Nanobody recognition of the LTD domain of ifb-1

The surface covered by the starting nanobody lay mainly along the N-terminal strand of the LTD domain of ifb-1, an intermediate filament protein from Caenorhabditis elegans. All structures and binding effects described here were computed, and experiments might show something different. Residues are numbered sequentially along each chain, not by an antibody scheme.

The target sequence was: TKTTFQRSAKGNVTISECDPNGKFIKLENSHRNKDENVGEHKIRRKLDGRREIVYSIPANVVIKPGKNLTIYARDQGGINNPPESLVFDGENTWGIGANVVTSLVNKDGEERATHTQKT

The starting binder sequence was: QVQLVESGGGLVQAGGSLRLSCAASGSISRLISMGWYRQAPGKQRELVAAINEYGRTNYGDFVKGRFTISRGNAKNTVYLQMNSLSVEDTAVYYCAALVPESPWTYSLYWGQGTQVTVSS

Co-folded model of the target and the binder:
Amino acid sequence: TKTTFQRSAKGNVTISECDPNGKFIKLENSHRNKDENVGEHKIRRKLDGRREIVYSIPANVVIKPGKNLTIYARDQGGINNPPESLVFDGENTWGIGANVVTSLVNKDGEERATHTQKT
Amino acid sequence: QVQLVESGGGLVQAGGSLRLSCAASGSISRLISMGWYRQAPGKQRELVAAINEYGRTNYGDFVKGRFTISRGNAKNTVYLQMNSLSVEDTAVYYCAALVPESPWTYSLYWGQGTQVTVSS
């Protein structure tokens, strides 16, 4: 059997990884030279079409070129140390499911990146 | 397609050791990482150990120090050395491999699993 992951992005920031055990979500700035500010963006994560987890990234979080930001669920070994890491303190998991869609949405409501898990 | 074959599971007394092995075969252009997950009845599948293409390892919080993941000399083969086993380690252990399918898609392939049972 297998689990397939598909990613897309409209800009330089991707959702590069969603831990299959719900421990963290990772954003990556794929640009060689340009900073990317993800402050006040939201992570929206829909699990099996019925449950949604929403997390708002603090203001002024800037991912440097080629670097990433890991957002851990509570108690999953992460710390709040922007821009390298953040902790979603709402739950001890980002959730697991068979069909999971995770979106990065800017403060204007535009979807900037997606990560889709299909099992 | 990618196939994973695990071996080395079984019954062991508490305090004992086991070594699990896994070989990946099939159409593998690149192997991003390989590793082991486990699942006990009624519990969620959890990371035990993984090793990426650069040789960096990652362990679950509770198994670090007792277990060691290593890469075999044979292509696409990993081992999990499990020492100081306790009854809480009883679970089905699954080999997993992360493989790119396209520039936008990657898949985590799973083995059938091998049972590890630790008796007191």

Binder residues Trp104, Tyr106 and Leu108 in CDR3, followed by framework Trp110, formed backbone hydrogen bonds with target Arg7, Phe5, Thr3 and Thr1, respectively, in the pattern of an antiparallel strand pair. Elsewhere, framework Gln44 rested against target Ile96. Each variant was built from, and compared with, the best design so far, termed the incumbent.

The first variant, L108Y with Y109D, was predicted to impair binding. Binder Leu108 had paired with target Thr3, and binder Tyr109 had lain against target Lys2. The variant could not be placed reliably, but the result suggested that a negative charge might be a poor substitute for a ring beside that lysine.

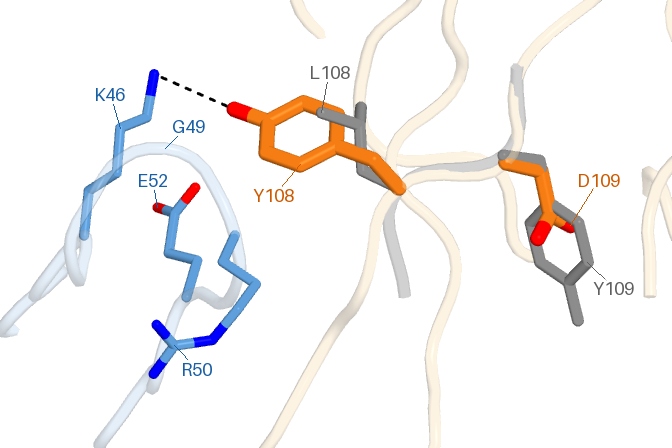
L108Y and Y109D are shown with target Lys46, Arg50 and Glu52, the old binder overlaid on the new pose, with old side chains gray, new ones orange and target residues blue. Throughout, dashed lines are the polar contacts of just the one model drawn; the text follows the consensus of the predictions, so the two can differ.

Combining W104Y and S107T gave a predicted loss. Binder Trp104 had bonded to the backbone of target Arg7, and binder Ser107 to target Thr4. With the new arrangement uncertain, the effects of the smaller ring and the added methyl group could not be separated.

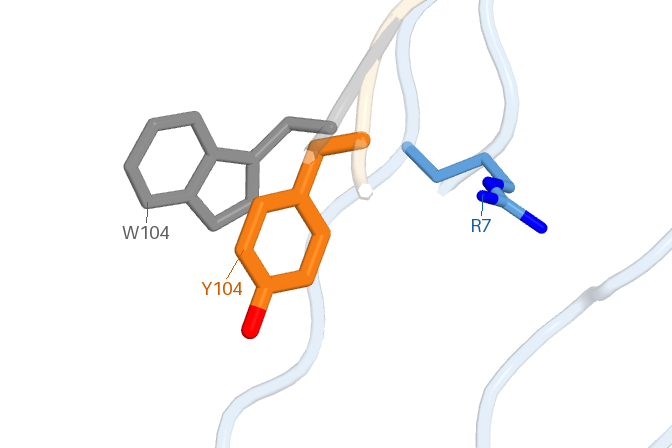
W104Y is shown beside target Arg7.

W104L with S107L was predicted to weaken binding. Leucine removed both the aromatic ring at the position paired with target Arg7 and the hydroxyl beside target Thr4. Either could have mattered, although no dependable structure showed which.

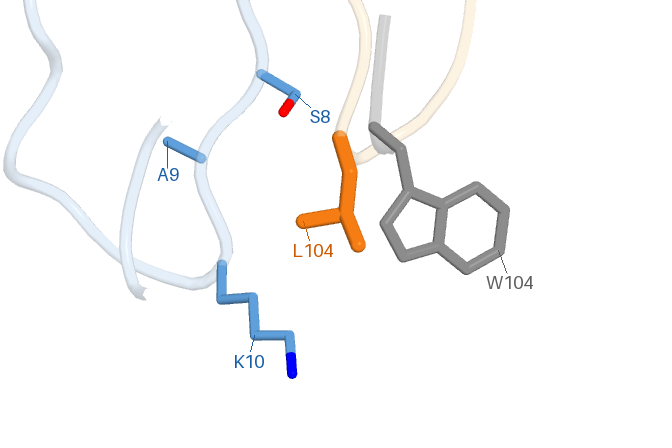
W104L is shown with target Ser8, Ala9 and Lys10, the old binder overlaid on the new pose.

Together, I32L, Y54G, W104L and L108M were predicted to be harmful. Binder Ile32 in CDR1 and Tyr54 in CDR2 had made no persistent target contact, whereas Trp104 and Leu108 belonged to the paired strand. The new contacts were unresolved, but replacement of Trp104, shared with the previous two variants, was a plausible cause.

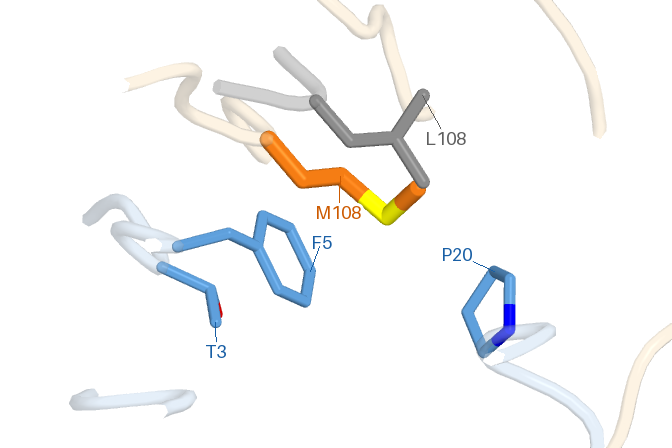
L108M appears with target Thr3, Phe5 and Pro20.

The variant carrying I32L, E53S, V99I and S107I left predicted binding about the same and was not retained. Of these binder positions, only Ser107 had steadily engaged the target. Its hydrogen bond to target Thr4 therefore seemed dispensable, although the variant's placement was doubtful.

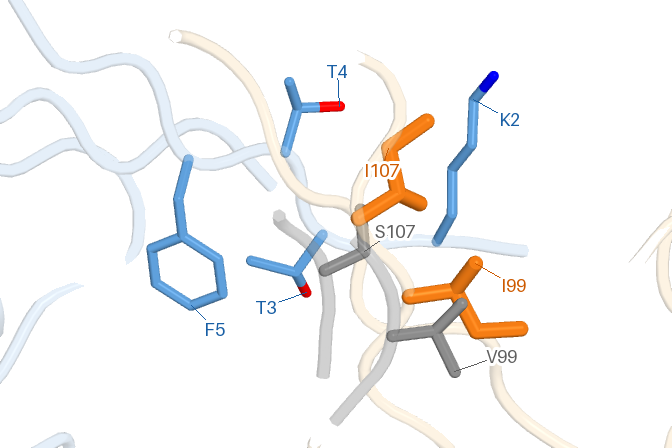
S107I and V99I are drawn with target Lys2 through Phe5.

T105Q with S107T was predicted to improve binding and became the incumbent. Binder Thr105 had only grazed the target strand, whereas the longer Gln105 packed against target Thr4. Binder position 107 exchanged its hydrogen bond to Thr4 for packing against target Lys2, perhaps aided by threonine's methyl group. The framework also gained contacts: Gln44 bonded to the backbone of target Ile96, while Leu47 met target Pro20 and bonded through its backbone to target Asn21. Neither mutation could be credited alone.

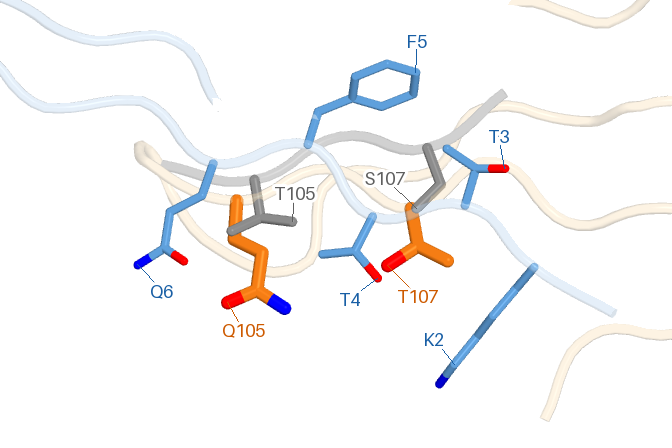
S107T and T105Q are shown along target Lys2 through Gln6.

Introducing W104Y and Y106V produced a large predicted loss. In the incumbent, Trp104 and Tyr106 both lay against target Arg7, and Tyr106 also hydrogen-bonded to it and touched target Phe5. Shrinking both side chains may have stripped too much cover from this end of the strand, though no reliable complex emerged.

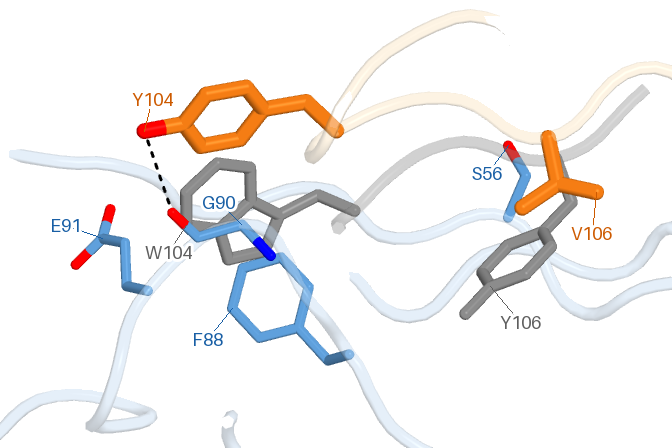
W104Y and Y106V appear with target Ser56, Phe88 and Glu91, the old binder overlaid on the new pose.

N58W, T107Y, L108T and Y109E were jointly predicted to be severely damaging. Binder Asn58 in CDR2 had only brushed target Asp19 and Lys23, but Thr107 and Tyr109 had packed against target Lys2, and Leu108 against target Phe5. The new geometry was uncertain. Disruption of these neighbouring packing contacts was a reasonable explanation.

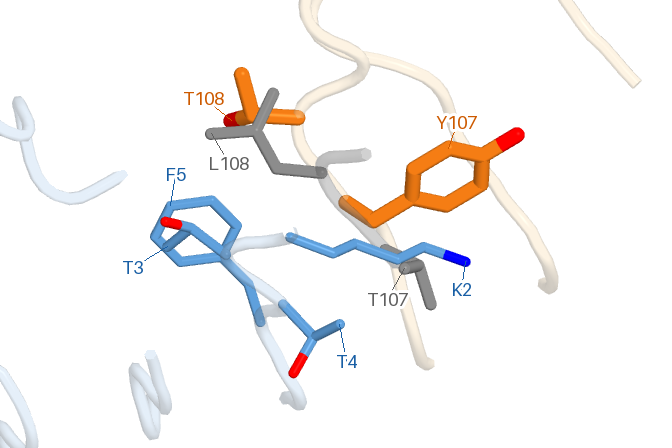
T107Y and L108T are drawn beside target Lys2 through Phe5.

The combination of N58H, L98V, W104L and Y109W was predicted to weaken binding greatly. Besides the peripheral Asn58, it altered binder Leu98, Trp104 and Tyr109, which had rested on target Phe5, Arg7 and Lys2, respectively. Loss of Trp104 was again suspect, but without a trustworthy structure the cause remained open.

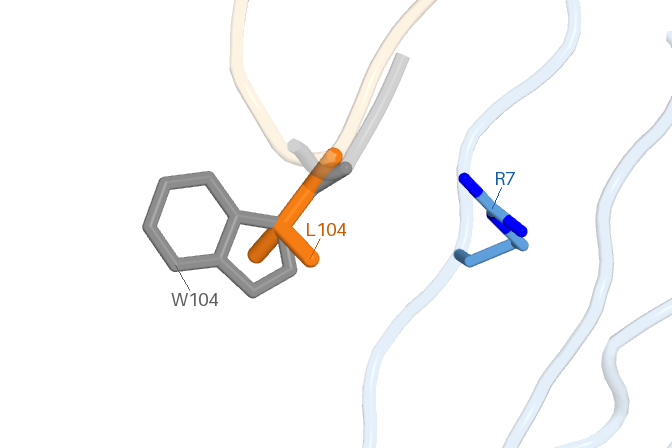
W104L is shown next to target Arg7.

I32N, Q105T, Y106E and L108M together were predicted to be advantageous, and all were carried forward. Binder position 32 still made no lasting contact, and the restored Thr105 gave up the packing against target Thr4. Binder Glu106 kept the backbone bond to target Phe5 but lost tyrosine's other contacts, and binder Trp104 ceased packing against target Arg7. Binder Met108, like leucine, paired with target Thr3 and lay against Phe5. These contacts did not explain the gain. Glutamate may have complemented the nearby arginine's charge, or flexible methionine may have fitted the phenyl ring better.

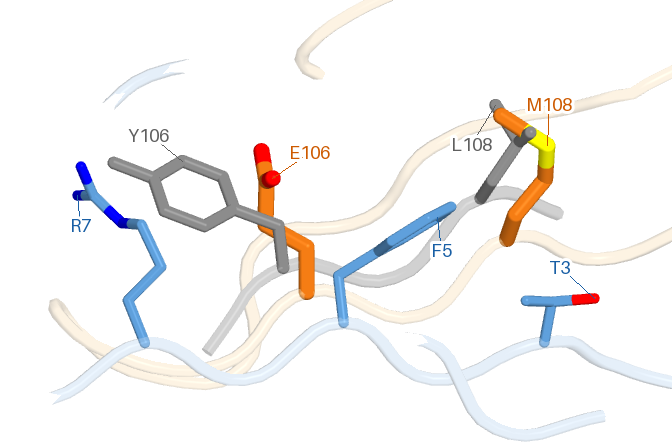
Y106E and L108M appear with target Thr3, Phe5 and Arg7.

For T105Y with M108T, the prediction was a large loss. Binder Thr105 had made only glancing contact, whereas Met108 had covered target Phe5. A short, polar threonine might cover that ring poorly, and tyrosine might crowd the strand, but the variant's placement was too uncertain to tell.

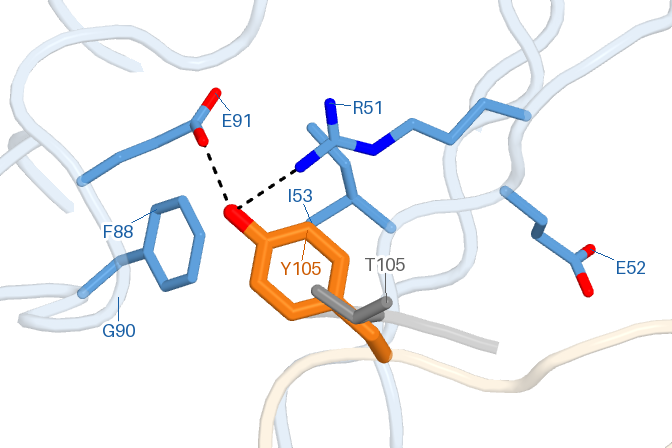
T105Y is shown with target Arg51, Glu52, Ile53 and Phe88, the old binder overlaid on the new pose.

N52T with Y109W was predicted to be slightly helpful and became the incumbent. Binder position 52 in CDR2 had no stable target contact before or after. Binder Trp109 lay against target Lys2 as tyrosine had, and its broader ring may have suited the lysine's long, positively charged side chain, although N52T could also have contributed.

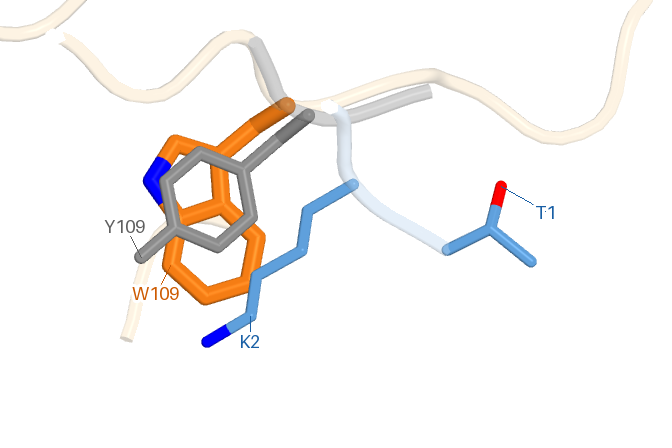
Y109W is drawn with target Thr1 and Lys2.

T105S and M108Y were predicted to impair binding severely. The local contacts looked sound: binder Ser105 gained a bond to the backbone of target Phe5, and binder Tyr108 kept methionine's contacts with target Thr3 and Phe5. In the framework, however, Gln44 lost its bond to target Ile96, and Leu47 lost target Pro20 and Asn21, with the backbones of binder Arg45 and Glu46 bonding to Asn21 instead. The bulkier tyrosine may have shifted the nanobody's body into a less favourable position.

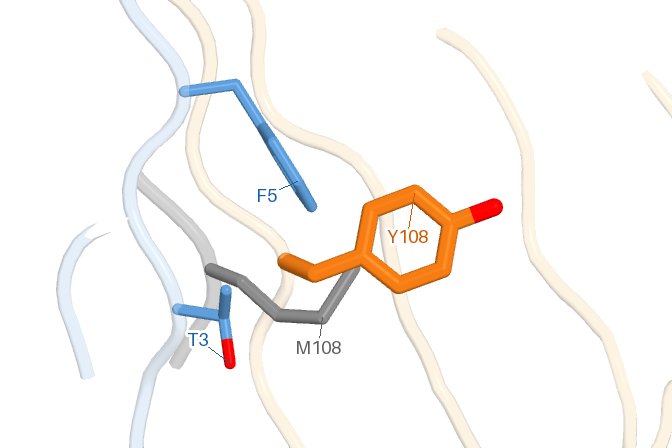
M108Y is shown beside target Thr3 and Phe5.

Pairing W104Y with M108K brought a large predicted loss. Binder Trp104 had paired with target Arg7, and Met108 had supplied a nonpolar partner for target Phe5. No convincing arrangement was obtained, but a charge at that packing site could have been costly, as could the smaller ring at position 104.

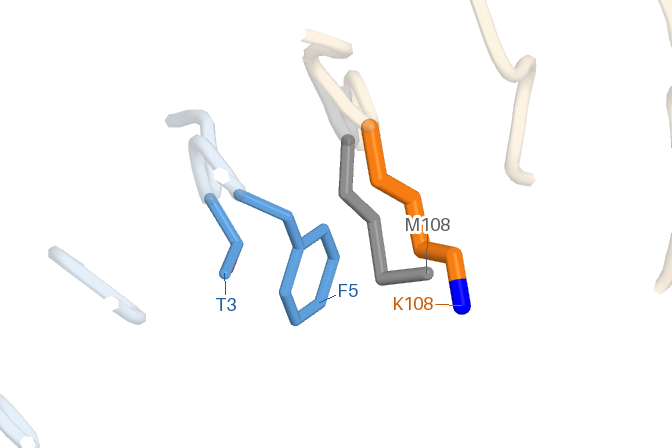
M108K appears with target Thr3 and Phe5.

L98V with P103K was predicted to be tolerated, with no clear change, so the incumbent stayed. The shorter binder Val98 lost leucine's contact with target Phe5, suggesting that this contact was secondary. Binder Lys103 kept proline's backbone hydrogen bond to target Arg7, an interaction that need not depend on the side chain.

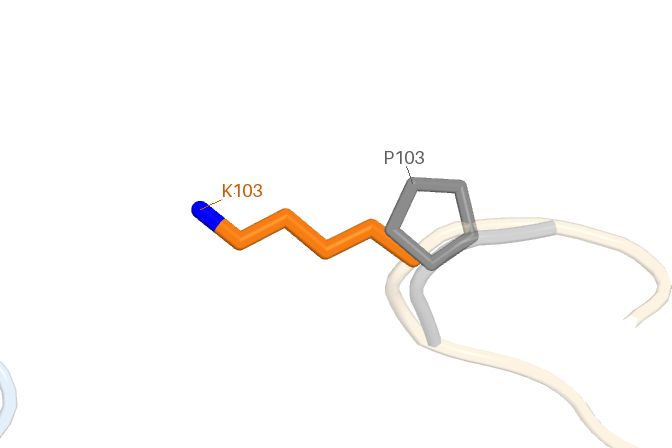
P103K is shown with no target residue close enough to be drawn.

T107Q with W109E was predicted to be very harmful. Both original binder residues had packed against target Lys2. Although the new contacts could not be established, the result agreed with the other variants carrying an acid at position 109: opposite charge did not appear to replace aromatic packing.

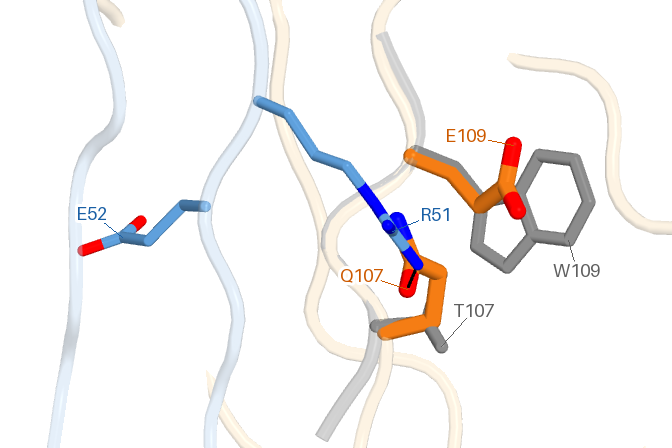
T107Q and W109E appear with target Arg51 and Glu52, the old binder overlaid on the new pose.

The best design overall was the incumbent established by N52T and Y109W, which also carried I32N, Y106E, S107T and L108M. It represented a large predicted gain over the start, with moderate confidence in its modelled interface.

Its sequence was: QVQLVESGGGLVQAGGSLRLSCAASGSISRLNSMGWYRQAPGKQRELVAAITEYGRTNYGDFVKGRFTISRGNAKNTVYLQMNSLSVEDTAVYYCAALVPESPWTETMWWGQGTQVTVSS

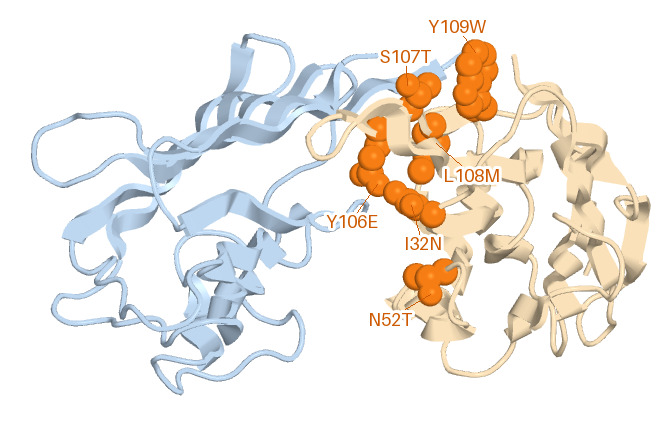
The final complex is shown with the target pale blue, the binder pale orange and side chains that differ from the start as orange spheres.

Overall, the predictions favoured a binder that paired its backbone at positions 104, 106, 108 and 110 with the target's N-terminal strand while seating its framework on nearby loops. In the final model, binder Tyr37 and Leu47 met target Pro20, binder Gln44 engaged target Ile96, and binder Asp61 formed a salt bridge with target Lys23.

Along the binder strand, the favoured side chains were tryptophan at 104, nonpolar methionine or leucine at 108 against target Phe5, and a compact threonine at 107 with an aromatic residue at 109 against target Lys2. Position 106 did not require a ring and accepted glutamate. The predictions argued against replacing Trp104, putting an acid at 109, or placing threonine, lysine or tyrosine at 108. Because mutations always came in combination, each of these preferences remained an inference from the pattern across variants.